# Mutating a nanobody against a Roseateles DUF3060 protein

A lone tryptophan sits in a strand toward the C-terminal end of the target, a DUF3060 domain-containing protein from Roseateles. The binder is a nanobody (VHH) of 119 residues.

Target sequence: MICTIAIAALPLSVHAQPKGVGAIEVNDKVISISGNGHQRTFPCNGRKLEVMGSDHVVTTTGECSHVDVSGANNTVNTAIQAKGVLEVAGANQKVNWKAAGEIRQEISGSDHRIVRVP

Starting binder: QVKLQESGGGLVQPGESLTLSCAVSVRGSSISAMGWYRQAPGKQREMVASITSGGITDYLDSVKGRFTVSRDNTKNTVKLQMNSLKPEDTAIYYCNADIYPDGSEIRYWGQGTQVTVSS

The predicted pose of the binder on its target:
Amino acid sequence: MICTIAIAALPLSVHAQPKGVGAIEVNDKVISISGNGHQRTFPCNGRKLEVMGSDHVVTTTGECSHVDVSGANNTVNTAIQAKGVLEVAGANQKVNWKAAGEIRQEISGSDHRIVRVP
Amino acid sequence: QVKLQESGGGLVQPGESLTLSCAVSVRGSSISAMGWYRQAPGKQREMVASITSGGITDYLDSVKGRFTVSRDNTKNTVKLQMNSLKPEDTAIYYCNADIYPDGSEIRYWGQGTQVTVSS
């Protein structure tokens, strides 16, 4: 007689996100995140996204005209308009980006993972 | 991955020369353009010199005749020979390498090297 007990269920509840510190500025031209450890989602709506500081996780919906990621250890998941711009600087930035057309990238610093996704 | 290492900056007197060098490590891609930009305190970064893989050069007007850009396509090295240096040439100098994989433009930047021309 074989009795197997499987404890299968991962919790379906949303994990509480750590609270970030630092300024978040959102207006009709820019979404600007600074400081440390923000985990946020924004509709970009053709604006500029600026991610500065460290350890942020930022996701956008819609398309950004310009994405600028600086500082360290930030993760950004975003879509960029055709002929838009992606700037990545600092250290250990992880950027997953998509676009319907060609963009321009300007990259400095070290240890980044910048990947175009479908 | 693409890595850029700049060298050759320093402190010099007006009228002296410096040679900046930038070695670019790249896998599987050819570099279409290389060049040098500079940024002085309180100013925007500006193009100083550029050179294509075919040897076509372009220069900032204020450095024409004094600066010469060259590249070695085998070693992926770009150099800037800076002669007759003036105090207004004082800046952090950045090299760039431009790559066009799959039709997208990617410009890679070095960390910069300081050039100081003291009067």
């Amino acid at each position: 007689m074989i009795c197997t007990i499987a404890i299968a269920a991962l919790p379906l509840s949303v994990h509480a996100q750590p609270k970030g510190v630092g300024a978040i500025e959102v207006n009709d031209k820019v979404i600007s995140i600074s400081g440390n450890g923000h985990q946020r989602t924004f509709p970009c709506n053709g604006r500029k996204l600026e991610v500065m500081g460290s350890d942020h996780v930022v996701t956008t919906t819609g398309e950004c005209s310009h994405v600028d990621v600086s500082g360290a250890n930030n993760t950004v998941n975003t879509a960029i308009q055709a002929k838009g711009v992606l700037e990545v600087a600092g250290a250990n930035q992880k950027v997953n980006w998509k676009a319907a057309g060609e963009i321009r990238q300007e990259i400095s610093g070290s240890d980044h993972r910048i990947v175009r996704v479908p | 991955q693409v890595k850029l290492q700049e060298s050759g900056g320093g402190l010099v007197q007006p009228g002296e020369s410096l040679t900046l060098s930038c070695a670019v490590s790249v896998r599987g891609s050819s570099i279409s353009a290389m060049g040098w930009y500079r940024q002085a305190p309180g100013k925007q970064r500006e193009m100083v010199a550029s050179i294509t893989s075919g040897g076509i050069t372009d220069y900032l007007d204020s450095v024409k005749g004094r600066f010469t850009v060259s590249r070695d396509n085998t070693k992926n090295t770009v150099k800037l020979q800076m002669n007759s240096l003036k105090p207004e040439d004082t800046a952090i100098y950045y090299c760039n390498a431009d790559i066009y994989p799959d039709g997208s433009e990617i410009r890679y930047w070095g960390q910069g090297t300081q050039v100081t021309v003291s009067s």

All structures and outcomes here are computed, and none is measured experimentally. Numbering runs sequentially along each chain rather than following an antibody scheme. Each variant is made from the best binder so far, called the reference, and compared with it. The first reference is the starting binder, which cannot be placed reliably on the target.

## 1. p.Gly103Tyr and p.Glu105Tyr

Binder Gly103 and Glu105 lie in the CDR3 loop, with no dependable contacts. Were both to become tyrosine, how would the binder fare?

Result: Likely worse than the reference. The variant also lacks a reliable pose, so contacts cannot explain the decline, and neither mutation can be blamed alone.

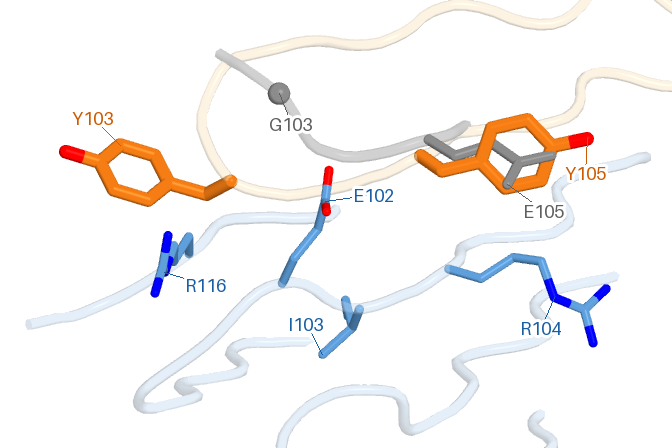
Mutations p.Gly103Tyr and p.Glu105Tyr, with old side chains gray, new ones orange, and target Glu102, Ile103, Arg104 and Arg116 blue. Throughout, dashed lines are the polar contacts of just the one model drawn; the text goes by what most predictions agree on, which may be fewer bonds.

## 2. p.Ser104Ala

Binder Ser104, also in CDR3, has no assignable partner. Does alanine leave predicted binding better or worse?

Result: Worse. Placement stays uncertain. The lost hydroxyl may matter, but no contact demonstrates this.

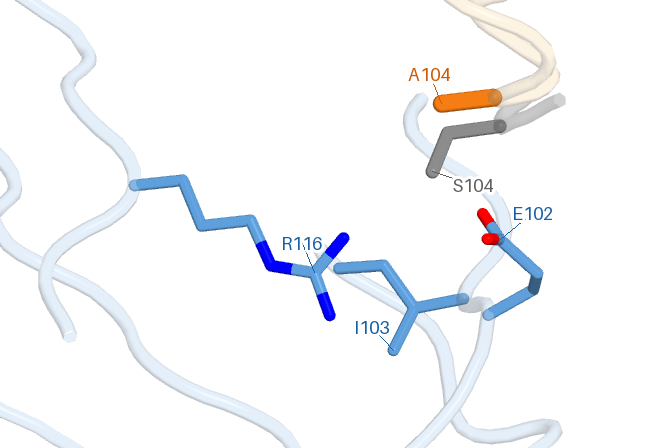
Mutation p.Ser104Ala with target Glu102, Ile103 and Arg116.

## 3. p.Gly103Lys and p.Glu105Ile

The partners of binder Gly103 and Glu105 remain undefined. Would a variant with lysine and isoleucine in their places be preferred?

Result: No, the reference is predicted to bind better. CDR3 becomes more positive without finding a trustworthy pose, and the cause of the loss is unclear.

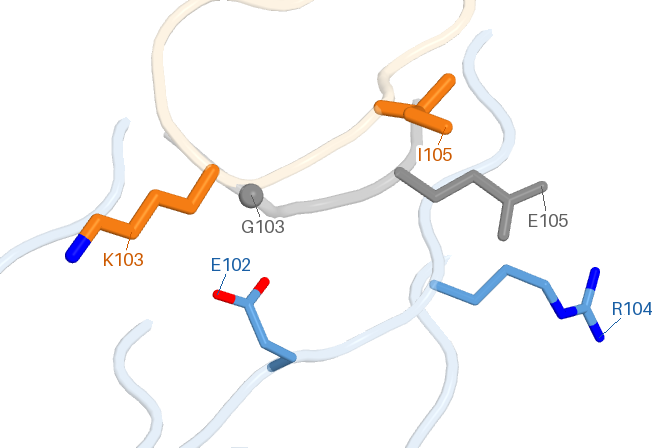
Mutations p.Gly103Lys and p.Glu105Ile with target Glu102 and Arg104.

## 4. p.Asp102Gln and p.Gly103Tyr

Binder Asp102 and Gly103 have no established contacts. Would a neutral glutamine and an aromatic tyrosine here make the binder better?

Result: Probably, yes. A defined pose appears, in which binder Tyr103 forms a backbone-to-backbone hydrogen bond with target Ile103 and rests against target Arg116. Binder Gln102 has no lasting contact.

Aromatic rings pack well against arginine, so the tyrosine plausibly anchors the loop, although this variant cannot separate the two mutations. Both are carried forward.

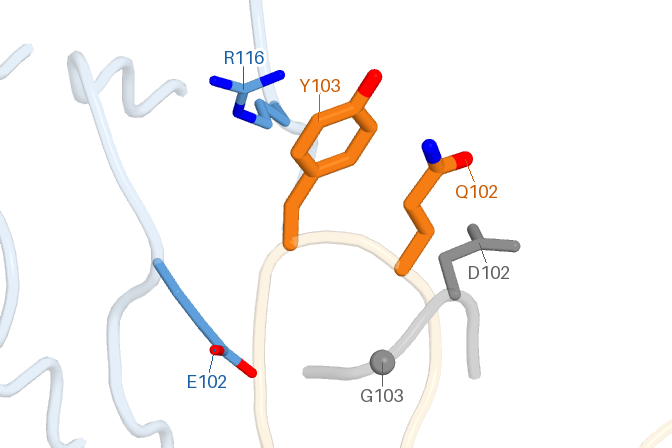
Mutations p.Asp102Gln and p.Gly103Tyr with target Glu102 and Arg116, the earlier binder overlaid on the variant's pose.

## 5. p.Tyr100Arg

Binder Tyr100, in CDR3, makes no consistent contact with the target. Is arginine here likely to hurt the interaction?

Result: No, it should actually help. Binder Arg100 forms a salt bridge with Glu102 in a target loop. Its long, positive side chain probably exploits a charge that tyrosine cannot complement. This variant becomes the reference.

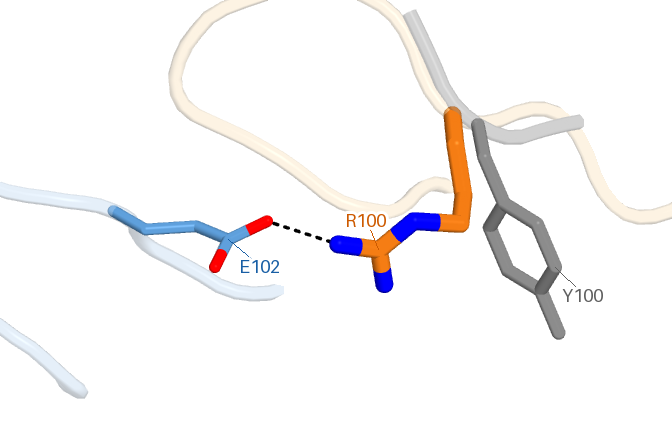
Mutation p.Tyr100Arg with target Glu102.

## 6. p.Pro101Ser

Binder Pro101, next along CDR3, has no regular target partner. Does serine make the binder stickier?

Result: Yes, it is predicted to be stickier, and the mutation is kept. Binder Ser101 has no regular partner either, so contacts do not explain the gain. Removing proline's backbone constraint may let the loop settle more comfortably.

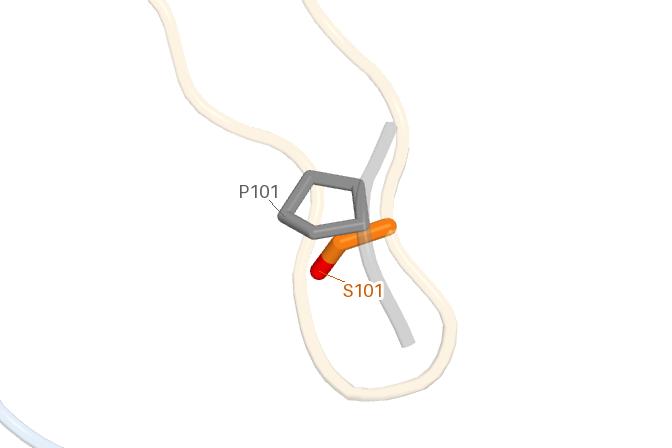
Mutation p.Pro101Ser, with no target residue near enough to draw.

## 7. p.Ser29Tyr and p.Glu105Tyr

Binder Ser29, in CDR1, has no persistent contact, while binder Glu105 pairs its backbone with those of target Ile103 and Gln105. How would the binder fare with tyrosine at both positions?

Result: Likely far worse than the reference. The binder can no longer be placed with confidence. Position 105 is the stronger suspect because it lies in the interface, but the effects are not separated.

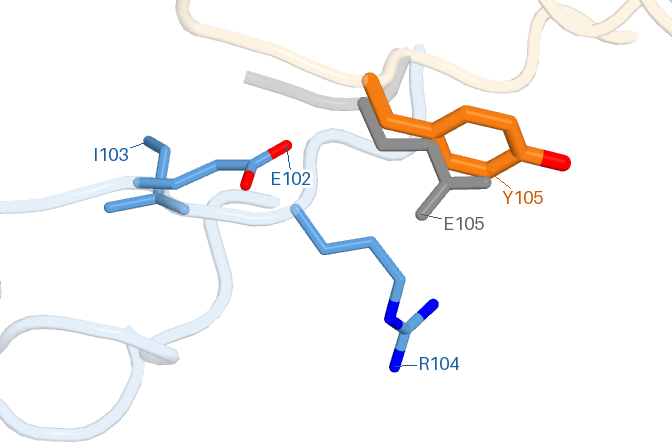
Mutation p.Glu105Tyr overlaid on the reference pose, with target Glu102, Ile103 and Arg104.

## 8. p.Glu105Phe

Binder Glu105, hydrogen-bonded to the backbone of target Ile103 and Gln105, now changes alone. Does phenylalanine leave modelled binding better or worse?

Result: Far worse. The binder adopts a different pose, where its Phe105 lies against target Glu50 and Met52 and makes a backbone hydrogen bond to target Ser70. Phenylalanine could in principle form the original backbone bonds, so glutamate's charge or shape may support the reference pose indirectly.

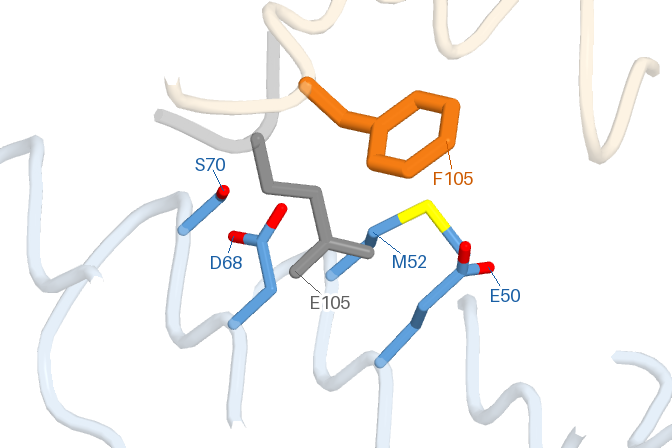
Mutation p.Glu105Phe with target Glu50, Met52, Asp68 and Ser70, the reference overlaid on the variant's pose.

## 9. p.Ser32Asp and p.Ala33Ser

Binder Ser32 and Ala33 sit in CDR1 without sustained target contacts. Would this more polar variant be preferred?

Result: No; neither it nor the reference is predicted to bind appreciably better. The new residues also find no lasting partners, which probably explains the indifference. The mutations are not kept.

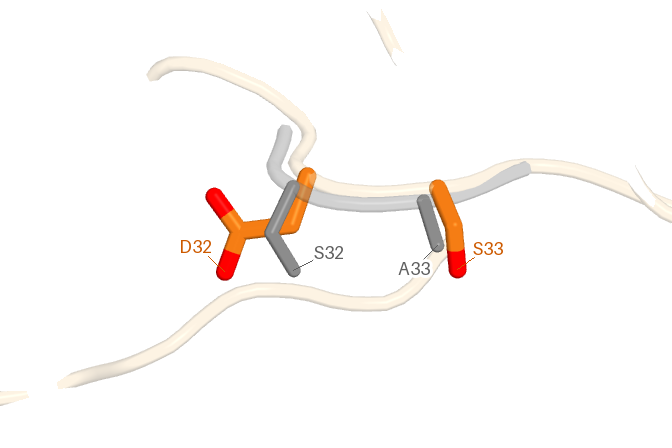
Mutations p.Ser32Asp and p.Ala33Ser, with no target residue within drawing range.

## 10. p.Glu105Ile

Binder Glu105 pairs with the target strand at Ile103 and Gln105. Would isoleucine, a residue common in strands, make the binder better?

Result: Probably not; it looks far worse. No dependable pose remains. Aromatic and branched replacements both fare badly, suggesting a need for glutamate's polarity or flexibility that its backbone contacts do not reveal.

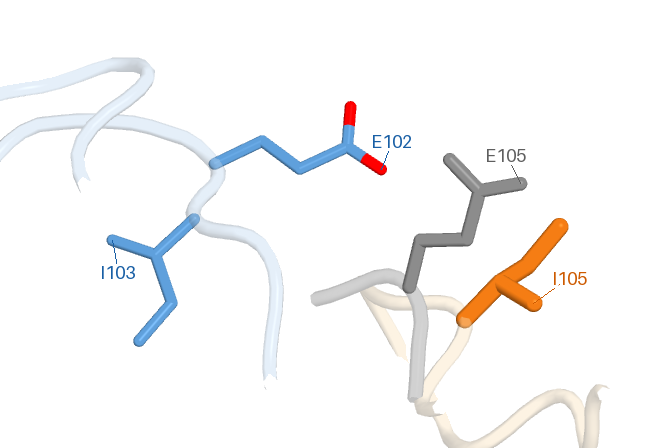
Mutation p.Glu105Ile overlaid on the reference pose, with target Glu102 and Ile103.

## 11. p.Ser101Val and p.Tyr103Gly

Binder Ser101 has no firm contact, whereas binder Tyr103 bonds to the backbone of target Ile103 and leans on target Arg116. Are valine and a return to glycine likely to hurt?

Result: Yes, they likely hurt a great deal. The pose becomes uncertain. Glycine removes the ring and loosens the backbone, which fits an anchoring role for the tyrosine, though valine may share the blame.

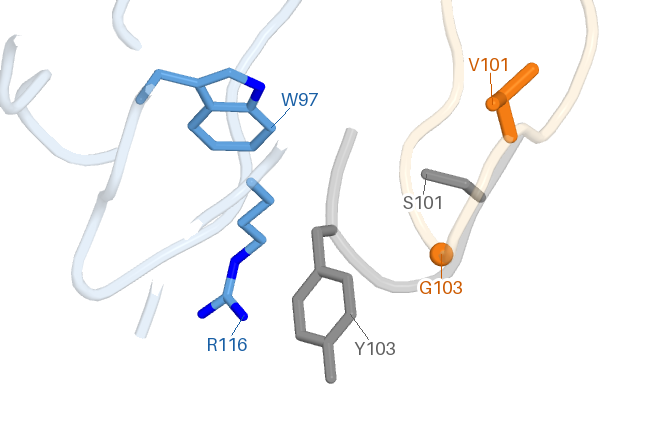
Mutations p.Ser101Val and p.Tyr103Gly overlaid on the reference pose, with target Trp97 and Arg116.

## 12. p.Tyr108Val

Binder Tyr108, at the end of CDR3, sits against target Ile107. Does valine make the binder stickier?

Result: No, it is predicted to be much less sticky. Binder Val108 only grazes target Ile107. Valine is hydrophobic, but it seems too short to cover the surface that the ring reaches.

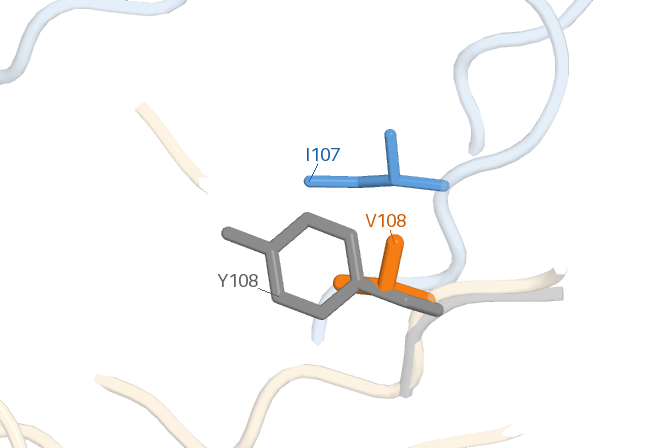
Mutation p.Tyr108Val with target Ile107.

## 13. p.Arg107Tyr

Binder Arg107, in CDR3, shares backbone hydrogen bonds with target Gln105 and Ile107. Were it tyrosine, how would the binder fare?

Result: Likely far worse than the reference. The variant has no convincing placement. Backbone bonds alone do not explain this, though a rigid ring may fit poorly where a flexible, charged chain is accommodated.

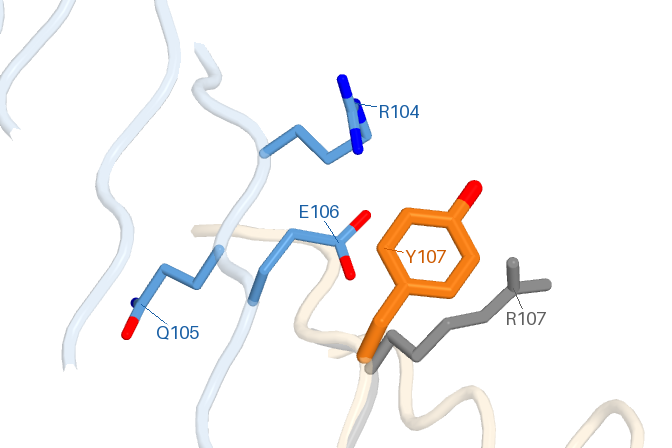
Mutation p.Arg107Tyr overlaid on the reference pose, with target Arg104, Gln105 and Glu106.

## 14. p.Ile106Phe

Binder Ile106, in CDR3, nestles against target Gln105 and Ile107. Does phenylalanine leave expected binding better or worse?

Result: Much worse. Confidence in the pose is lost. Both residues are hydrophobic, so shape is the likely issue: the larger ring may crowd the paired strands.

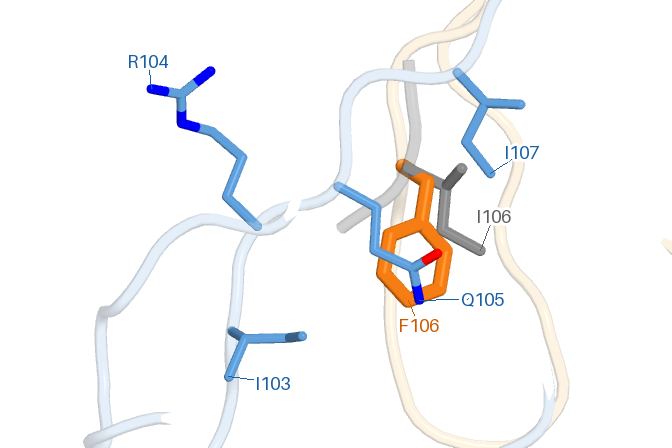
Mutation p.Ile106Phe overlaid on the reference pose, with target Ile103, Arg104, Gln105 and Ile107.

## 15. p.Ser104Asn

Binder Ser104 fits against target Ile103 and Gln105 and hydrogen-bonds to the latter. Would the asparagine variant be preferred?

Result: No, the reference is predicted to bind far better. Binder Asn104 touches the same residues and also reaches target Trp97, but the hydrogen bond to target Gln105 is gone. The added contact apparently cannot replace a small, well-placed hydroxyl.

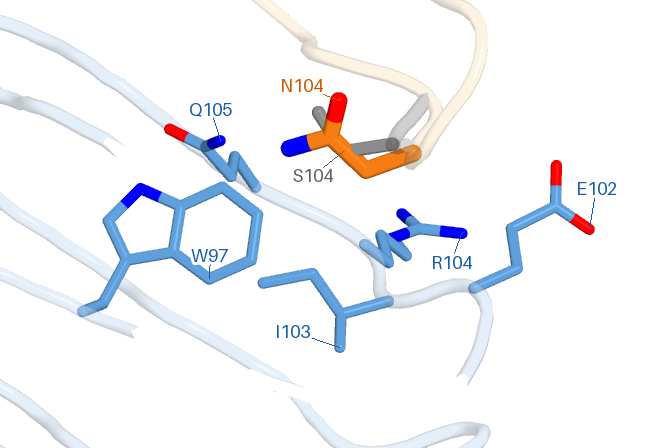
Mutation p.Ser104Asn with target Trp97, Glu102, Ile103, Arg104 and Gln105.

## 16. p.Tyr108Phe

Binder Tyr108 contacts target Ile107. Would removing its hydroxyl make the binder better?

Result: Probably not; it looks unchanged, and tyrosine stays. Binder Phe108 preserves the packing against target Ile107. Together with the valine variant, this suggests that the ring matters and the hydroxyl adds little.

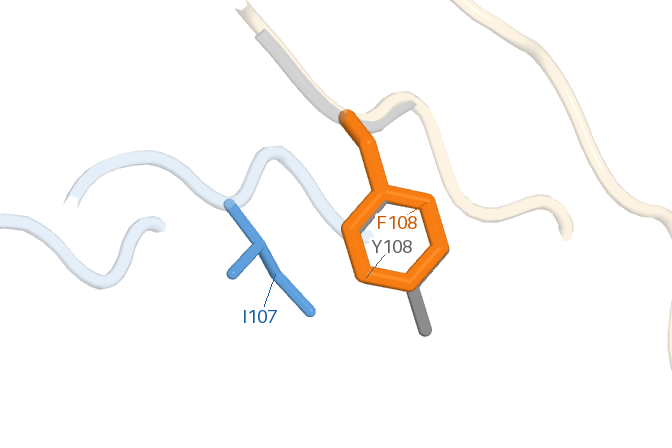
Mutation p.Tyr108Phe with target Ile107.

## 17. p.Ser104Gly

Binder Ser104 touches target Ile103 and both touches and hydrogen-bonds to target Gln105. Is removing its side chain likely to hurt?

Result: Yes, it likely hurts. Binder Gly104 merely brushes target Glu102 and Ile103, and neighboring binder Glu105 loses its backbone bond to target Ile103. Serine therefore seems to steady the adjacent backbone as well as making contacts of its own.

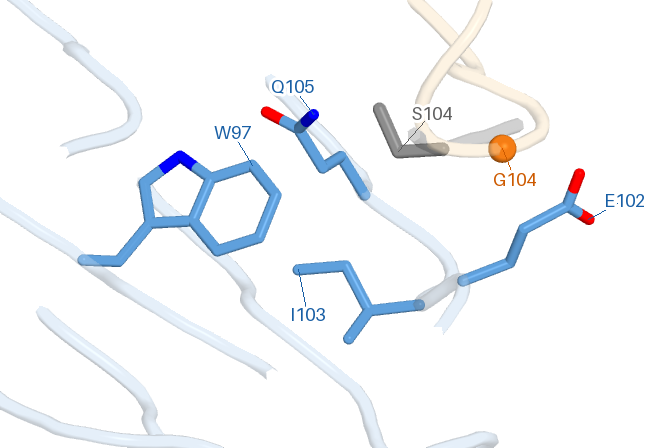
Mutation p.Ser104Gly with target Trp97, Glu102, Ile103 and Gln105.

## The best design

The best design is variant 6, which carries p.Tyr100Arg, p.Pro101Ser, p.Asp102Gln and p.Gly103Tyr. It is predicted to bind far better than the starting binder, with moderate confidence in the modelled interface.

Final binder: QVKLQESGGGLVQPGESLTLSCAVSVRGSSISAMGWYRQAPGKQREMVASITSGGITDYLDSVKGRFTVSRDNTKNTVKLQMNSLKPEDTAIYYCNADIRSQYSEIRYWGQGTQVTVSS

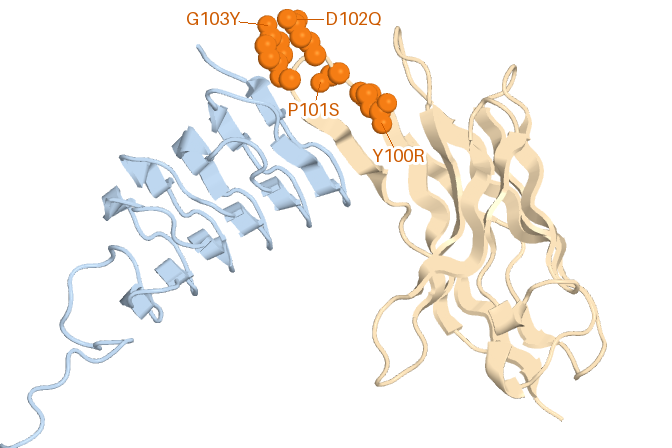
The whole final complex, with the target pale blue, the binder pale orange, and side chains that differ from the start as orange spheres.

## What this target wants from a binder

The predictions favor a CDR3 that pairs backbone to backbone with the target strand from Ile103 to Ile107. Binder residues 103 to 109 carry this interface. The last of them, the untested framework residue Trp109, bonds to the backbone of target Ile107, hydrogen-bonds to target Glu106 and rests on target Ser108.

Along the binder, the favored side chains are tyrosine at 103 against target Arg116, a small hydroxyl-bearing serine at 104 for target Gln105, a compact isoleucine at 106, and an aromatic ring at 108 over target Ile107. Binder Glu105 and Arg107 are best retained, even though their modelled contacts run through the backbone.

Earlier in the loop, the predictions favor serine over proline at 101 and arginine at 100. The arginine's salt bridge to target Glu102 appears when it is introduced, though it is not among the final model's main contacts. Binder Gln102 is never tested alone.

The changes to avoid, by these predictions, are bulky hydrophobic residues at binder position 105, rings at 106 or 107, a short side chain at 108, and either shrinking or enlarging the serine at 104.